Researcher: The target is a DUF4183 domain-containing protein from Bacillaceae: MERKKHDITKESRPRLMLPEIGRVEKWFKLSQKVNVTQFCTQSDGKKRVYNNKDAVIDHSTSMILDPCYVSYINLFVNGVLQPATLYEVKRGVLILKSADVPAKHVPLILQFIKIEP

The starting design is a 67-residue minibinder: GSNSLFDKLPEEEKVGVIAYLIANQGGFEAFKKFFPDLSEEEAKELYEKNKEKAKKFLKEEAKLMQQ

How does it sit?

Modeller: Its first helix lies across the target's strands, touching Val34, Tyr72, Asn74 and Gln111, and reaches a target helix at Trp27. Its third helix covers target Phe76, Pro107 and Ile109. These structures, like every binding outcome here, are computed rather than measured.

Researcher: Binder Lys55, in the third helix, has no steady target contact. True or false: Lys55 to Glu would boost affinity.

Modeller: True, predicted affinity goes up, and this mutant becomes the parent sequence, the best so far and the base for further substitutions. Glu55 makes no lasting contact either, so contacts don't explain the gain.

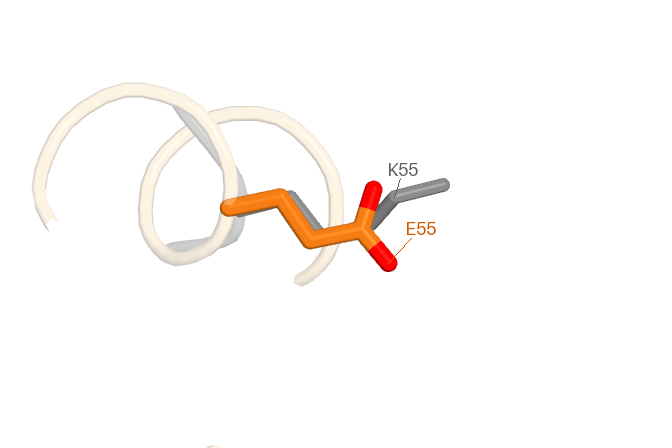
Lys55 to Glu, with the old side chain gray and the new orange; target residues, blue in close-ups, are too distant to appear. The close-ups each come from a single predicted structure, whose polar contacts are dashed; the text follows the consensus of the predictions, so the two can differ.

Researcher: Binder Val15, in the first helix, rests against target Trp27. Does Val15 to Met compromise binding?

Modeller: No, it is predicted to match the parent sequence, which stays. Methionine meets the same tryptophan, suggesting that either hydrophobic side chain serves.

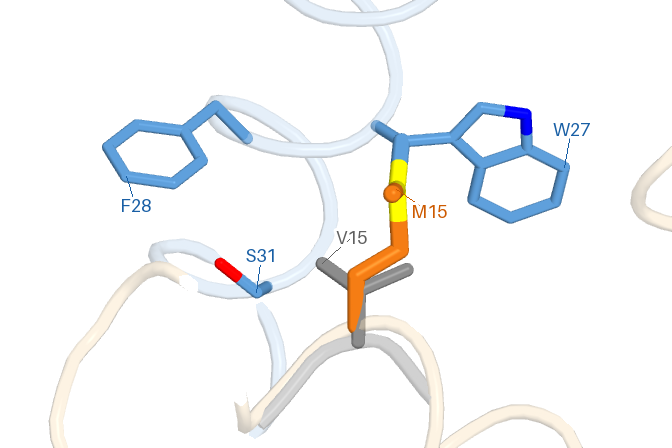
Val15 to Met near target Trp27, Phe28 and Ser31, with the old binder overlaid on the new pose.

Researcher: In that helix, binder Leu21 lies against target Gln111, and its backbone hydrogen-bonds to target Asn74. Any penalty from Leu21 to Asn?

Modeller: Yes, a large predicted penalty. Both contacts persist, but the binder shifts and its Asn24 loses a hydrogen bond to target Asn74. A polar amide probably seats the helix less well than leucine.

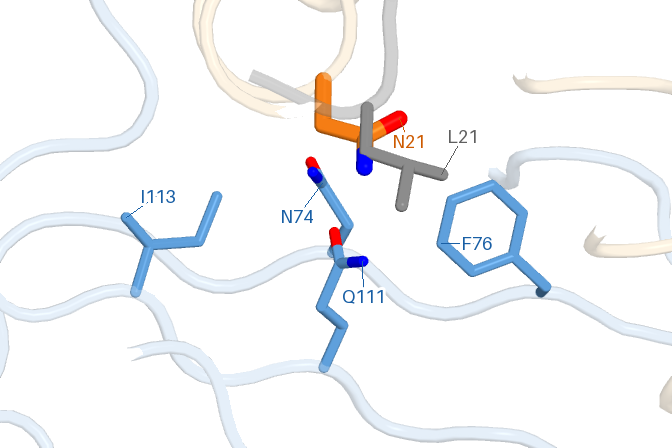
Leu21 to Asn beside target Asn74, Phe76, Gln111 and Ile113.

Researcher: Binder Gly1, in the opening loop, only grazes target Asn35. Verdict on Gly1 to Asn?

Modeller: Neutral in the prediction, so it isn't kept. Asparagine also just brushes that residue, and this end seems to contribute little.

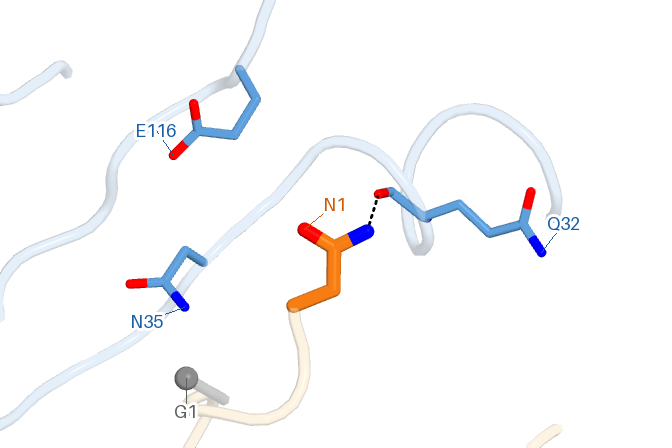
Gly1 to Asn near target Gln32, Asn35 and Glu116, with the old binder overlaid on the new pose.

Researcher: Binder Asn24, in the first helix, hydrogen-bonds to target Asn74. Good or bad for binding: Asn24 to His?

Modeller: Bad, as modelled. Histidine keeps the bond and adds packing against target Asn74 and Leu81, so the contacts alone don't explain the loss. Its ring may be too bulky.

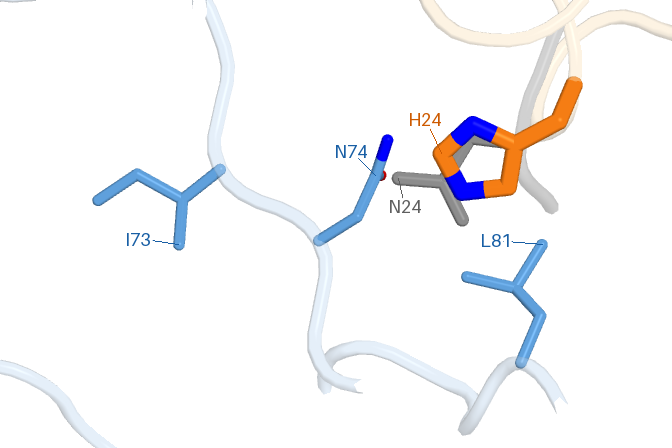
Asn24 to His beside target Ile73, Asn74 and Leu81.

Researcher: True or false: Asn24 to Met, replacing that same partner of target Asn74, would boost affinity.

Modeller: False; predicted affinity goes down. Methionine reaches target Phe76 and Leu81 but gives up the hydrogen bond, and binder Leu58 loses touch with target Ile109. The new hydrophobic contacts apparently don't compensate.

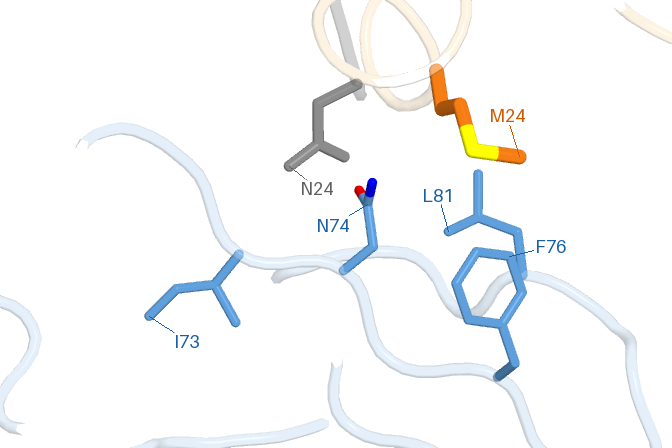
Asn24 to Met among target Ile73, Asn74, Phe76 and Leu81.

Researcher: Back to binder Leu21, against target Asn74 and Gln111. Does Leu21 to Phe compromise binding?

Modeller: Yes, severely, by prediction. No reliable bound arrangement emerges, so there are no new contacts to read. The rigid ring may not fit where leucine does.

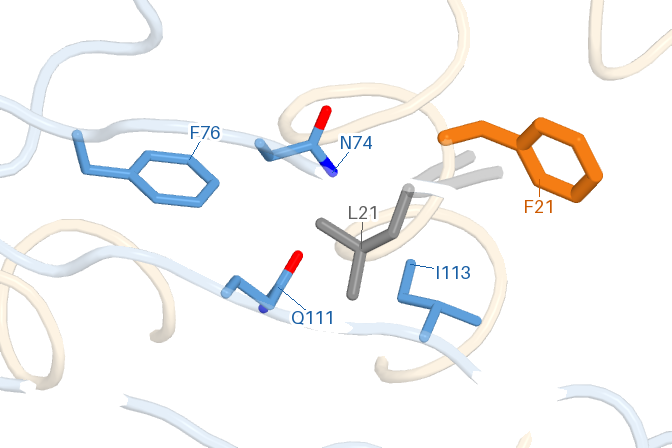
Leu21 to Phe overlaid on the parent's pose, near target Asn74, Phe76, Gln111 and Ile113.

Researcher: Binder Gln25, in the first helix, meets a target loop, hydrogen-bonding to the backbone of Gln82 and touching Pro83. Any penalty from Gln25 to Val?

Modeller: Yes, a heavy one is expected. Valine has no stable target contact, presumably because it is too short and its side chain cannot hydrogen-bond.

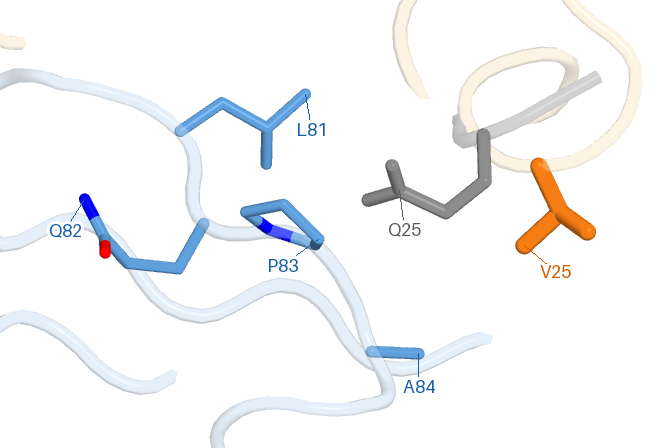
Gln25 to Val beside target Leu81, Gln82, Pro83 and Ala84.

Researcher: Verdict on Leu21 to Met, again at the contact with target Asn74 and Gln111?

Modeller: Detrimental in the prediction, though less so than asparagine or phenylalanine. Methionine keeps both contacts and adds target Phe76. Its flexible hydrophobic chain may only partly reproduce leucine's branched shape.

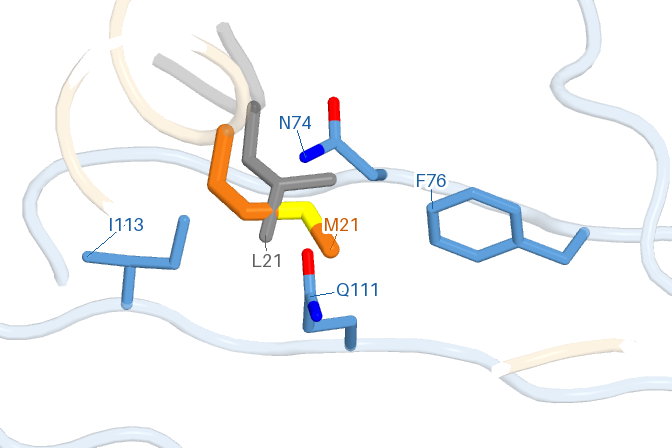
Leu21 to Met among target Asn74, Phe76, Gln111 and Ile113.

Researcher: Next along the helix, binder Ile22 sits against target Tyr72 and Ile113. Good or bad for binding: Ile22 to Leu?

Modeller: Bad, as computed. Leucine keeps target Tyr72 but trades Ile113 for Ile115. The side chains are the same size, so the position of the branch probably matters.

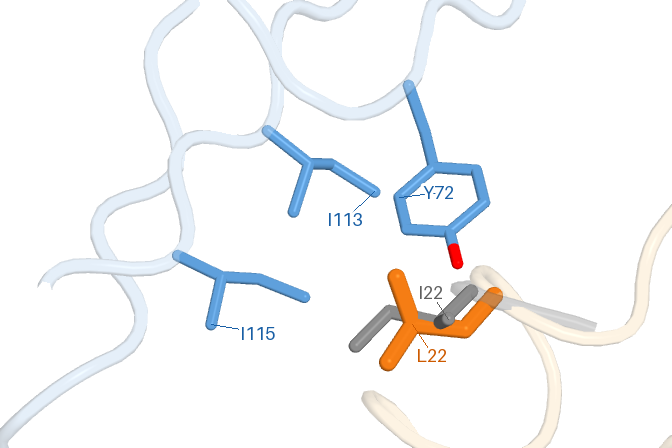
Ile22 to Leu beside target Tyr72, Ile113 and Ile115.

Researcher: True or false: Leu21 to Val, shortening the side chain that meets target Gln111, would boost affinity.

Modeller: False; predicted affinity drops sharply, and the binder cannot be placed with confidence. Valine has less reach and suits helices less well, and either could contribute. Being hydrophobic seems insufficient here.

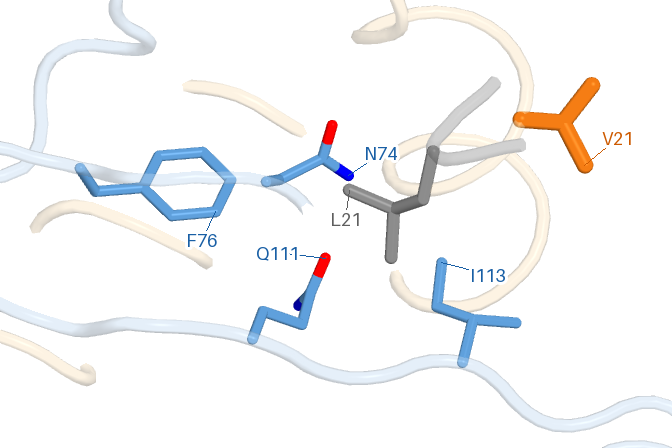
Leu21 to Val overlaid on the parent's pose, near target Asn74, Phe76, Gln111 and Ile113.

Researcher: The parent sequence still has Asn24 bonded to target Asn74. Does Asn24 to Thr compromise binding?

Modeller: No, it's a large predicted improvement, and this mutant becomes the parent sequence. Threonine keeps the hydrogen bond while nestling against target Asn74 and Leu81. Binder Ser4 and Gln25 also gain hydrogen bonds to the target backbone, at Val36 and Ala84 respectively. Histidine makes the same local contacts, so threonine's advantage may be making them with a compact side chain.

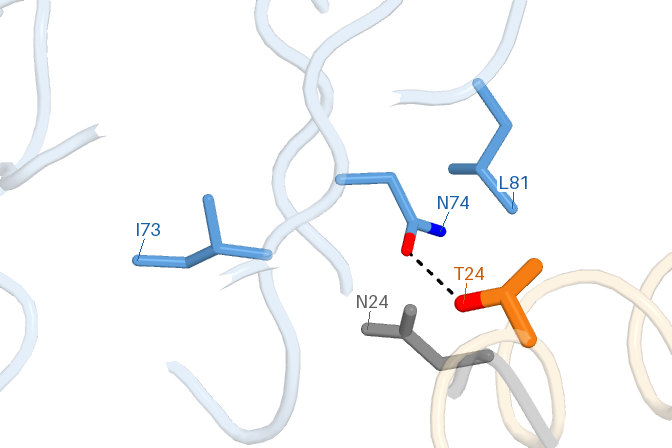
Asn24 to Thr beside target Ile73, Asn74 and Leu81.

Researcher: In the opening loop, the backbone of binder Asn3 hydrogen-bonds to target Thr61. Any penalty from Asn3 to Tyr?

Modeller: Yes, a predicted penalty. Tyrosine leans on target His59 and the bond disappears. Binder Ser4 loses its hydrogen bond and packing with target Val36, which binder Phe6 now touches. The loop seems to settle less favorably.

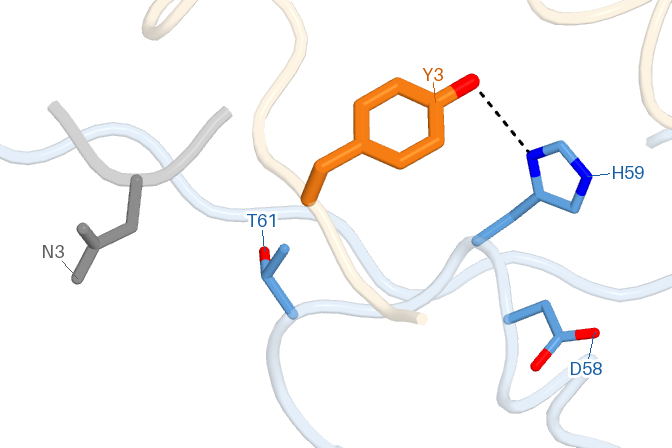
Asn3 to Tyr near target Asp58, His59 and Thr61, with the old binder overlaid on the new pose.

Researcher: Binder Phe34, in the second helix, touches target Leu30. In the third, Phe57 has no steady contact and Leu58 meets target Phe76 and Ile109. Verdict on Phe34 to Tyr, Phe57 to Val and Leu58 to Tyr together?

Modeller: Beneficial by prediction, and all three enter the parent sequence. Tyr34 keeps target Leu30 and adds packing and a backbone hydrogen bond to target Trp27. Val57 stays out of contact. Tyr58 keeps leucine's partners and hydrogen-bonds to target Gln111. Elsewhere, binder Ala19 gains contact with target Trp27, while the recently gained bonds from binder Ser4 and Gln25 are lost. The tyrosines may help, but no substitution can be credited alone.

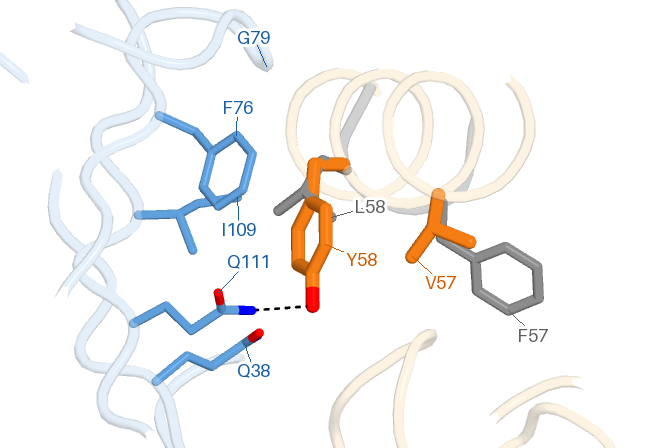
Leu58 to Tyr and Phe57 to Val, with target Gln38, Phe76, Gly79, Ile109 and Gln111.

Researcher: In this parent sequence, binder Asn3 rests on target Asp58. Good or bad for binding: Asn3 to Tyr here?

Modeller: Neither, as modelled, and the parent sequence stays. Tyrosine skims target Asp58, His59 and Thr61, while binder Ser2 gains a hydrogen bond to the backbone of target Ser60. The earlier penalty may vanish because the loop bonds it disrupts are already absent.

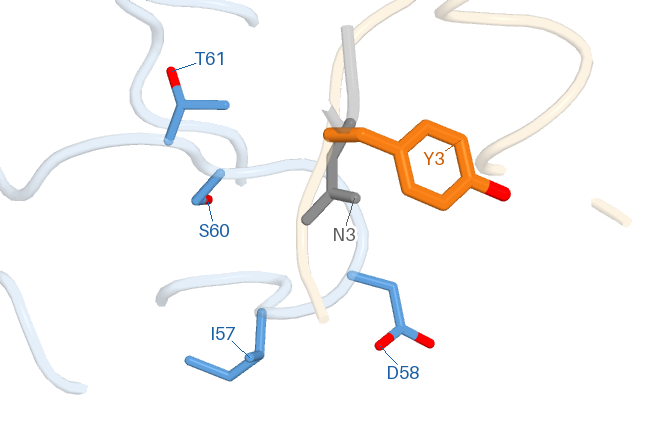
Asn3 to Tyr near target Ile57, Asp58, Ser60 and Thr61.

Researcher: Binder Ala62, in the third helix, tucks against target Asn78 and Pro107. True or false: Ala62 to Ile would boost affinity.

Modeller: False; computed affinity falls steeply. Isoleucine has the same partners, but distant contacts rearrange. Binder Leu38 leaves target Arg23, and binder Asp37 swaps its backbone hydrogen bond to that arginine for a salt bridge while nearing the like-charged target Glu20. Extra bulk in a tight spot may nudge the whole binder.

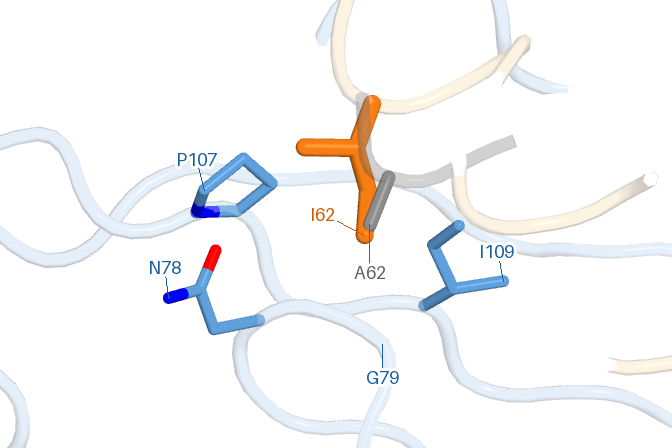
Ala62 to Ile beside target Asn78, Gly79, Pro107 and Ile109.

Researcher: Binder Asp37, in a loop, lies against target Arg23 and hydrogen-bonds to it through the backbone. Does Asp37 to Trp compromise binding?

Modeller: Yes, the predicted loss is large. No dependable pose results, so the reason is uncertain. A small acidic residue probably suits this loop and the nearby positive charge better than a large aromatic one.

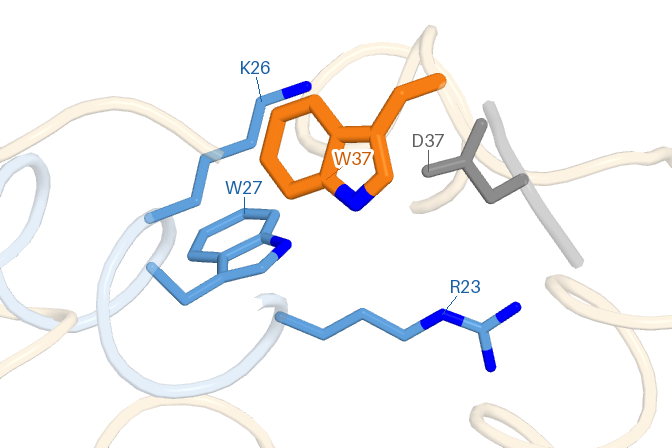
Asp37 to Trp overlaid on the parent's pose, near target Arg23, Lys26 and Trp27.

Researcher: Which design comes out best overall?

Modeller: The one carrying Lys55 to Glu, Asn24 to Thr, Phe34 to Tyr, Phe57 to Val and Leu58 to Tyr. It is predicted to bind far better than the start, with a confidently modelled interface.

Its sequence is: GSNSLFDKLPEEEKVGVIAYLIATQGGFEAFKKYFPDLSEEEAKELYEKNKEKAEKVYKEEAKLMQQ

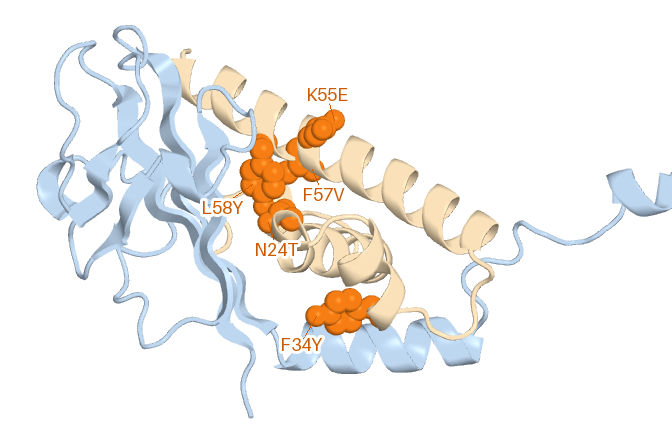
The final complex, with the target pale blue, the binder pale orange and side chains that differ from the start as orange spheres.

Researcher: So what does this target want from a binder?

Modeller: The predictions favor a first helix closely fitted to the target's strands: leucine at binder position 21 against target Gln111, isoleucine at 22 against target Tyr72 and Ile113, and a compact hydrogen-bonding threonine at 24 by target Asn74 and Leu81. They also prefer glutamine to valine at 25, although its contacts don't persist in the final design.

In the third helix, they favor a small residue at 62, facing target Asn78 and Pro107, and glutamate over lysine at 55, for unclear reasons. Binder Met65 reaches a broad target patch including Cys40, Val56 and Ile109, though no mutant tests it. Binder Tyr58 on target Phe76 and Tyr34 on target Trp27 are supported only as a set with Val57, and binder Asp37 is worth keeping beside target Arg23.

The predictions argue against reshaping binder positions 21 or 22, putting longer side chains at 24, or adding bulk at 37 or 62. Extra contacts alone are a poor guide, and the size and shape of the side chain making them appear to matter more.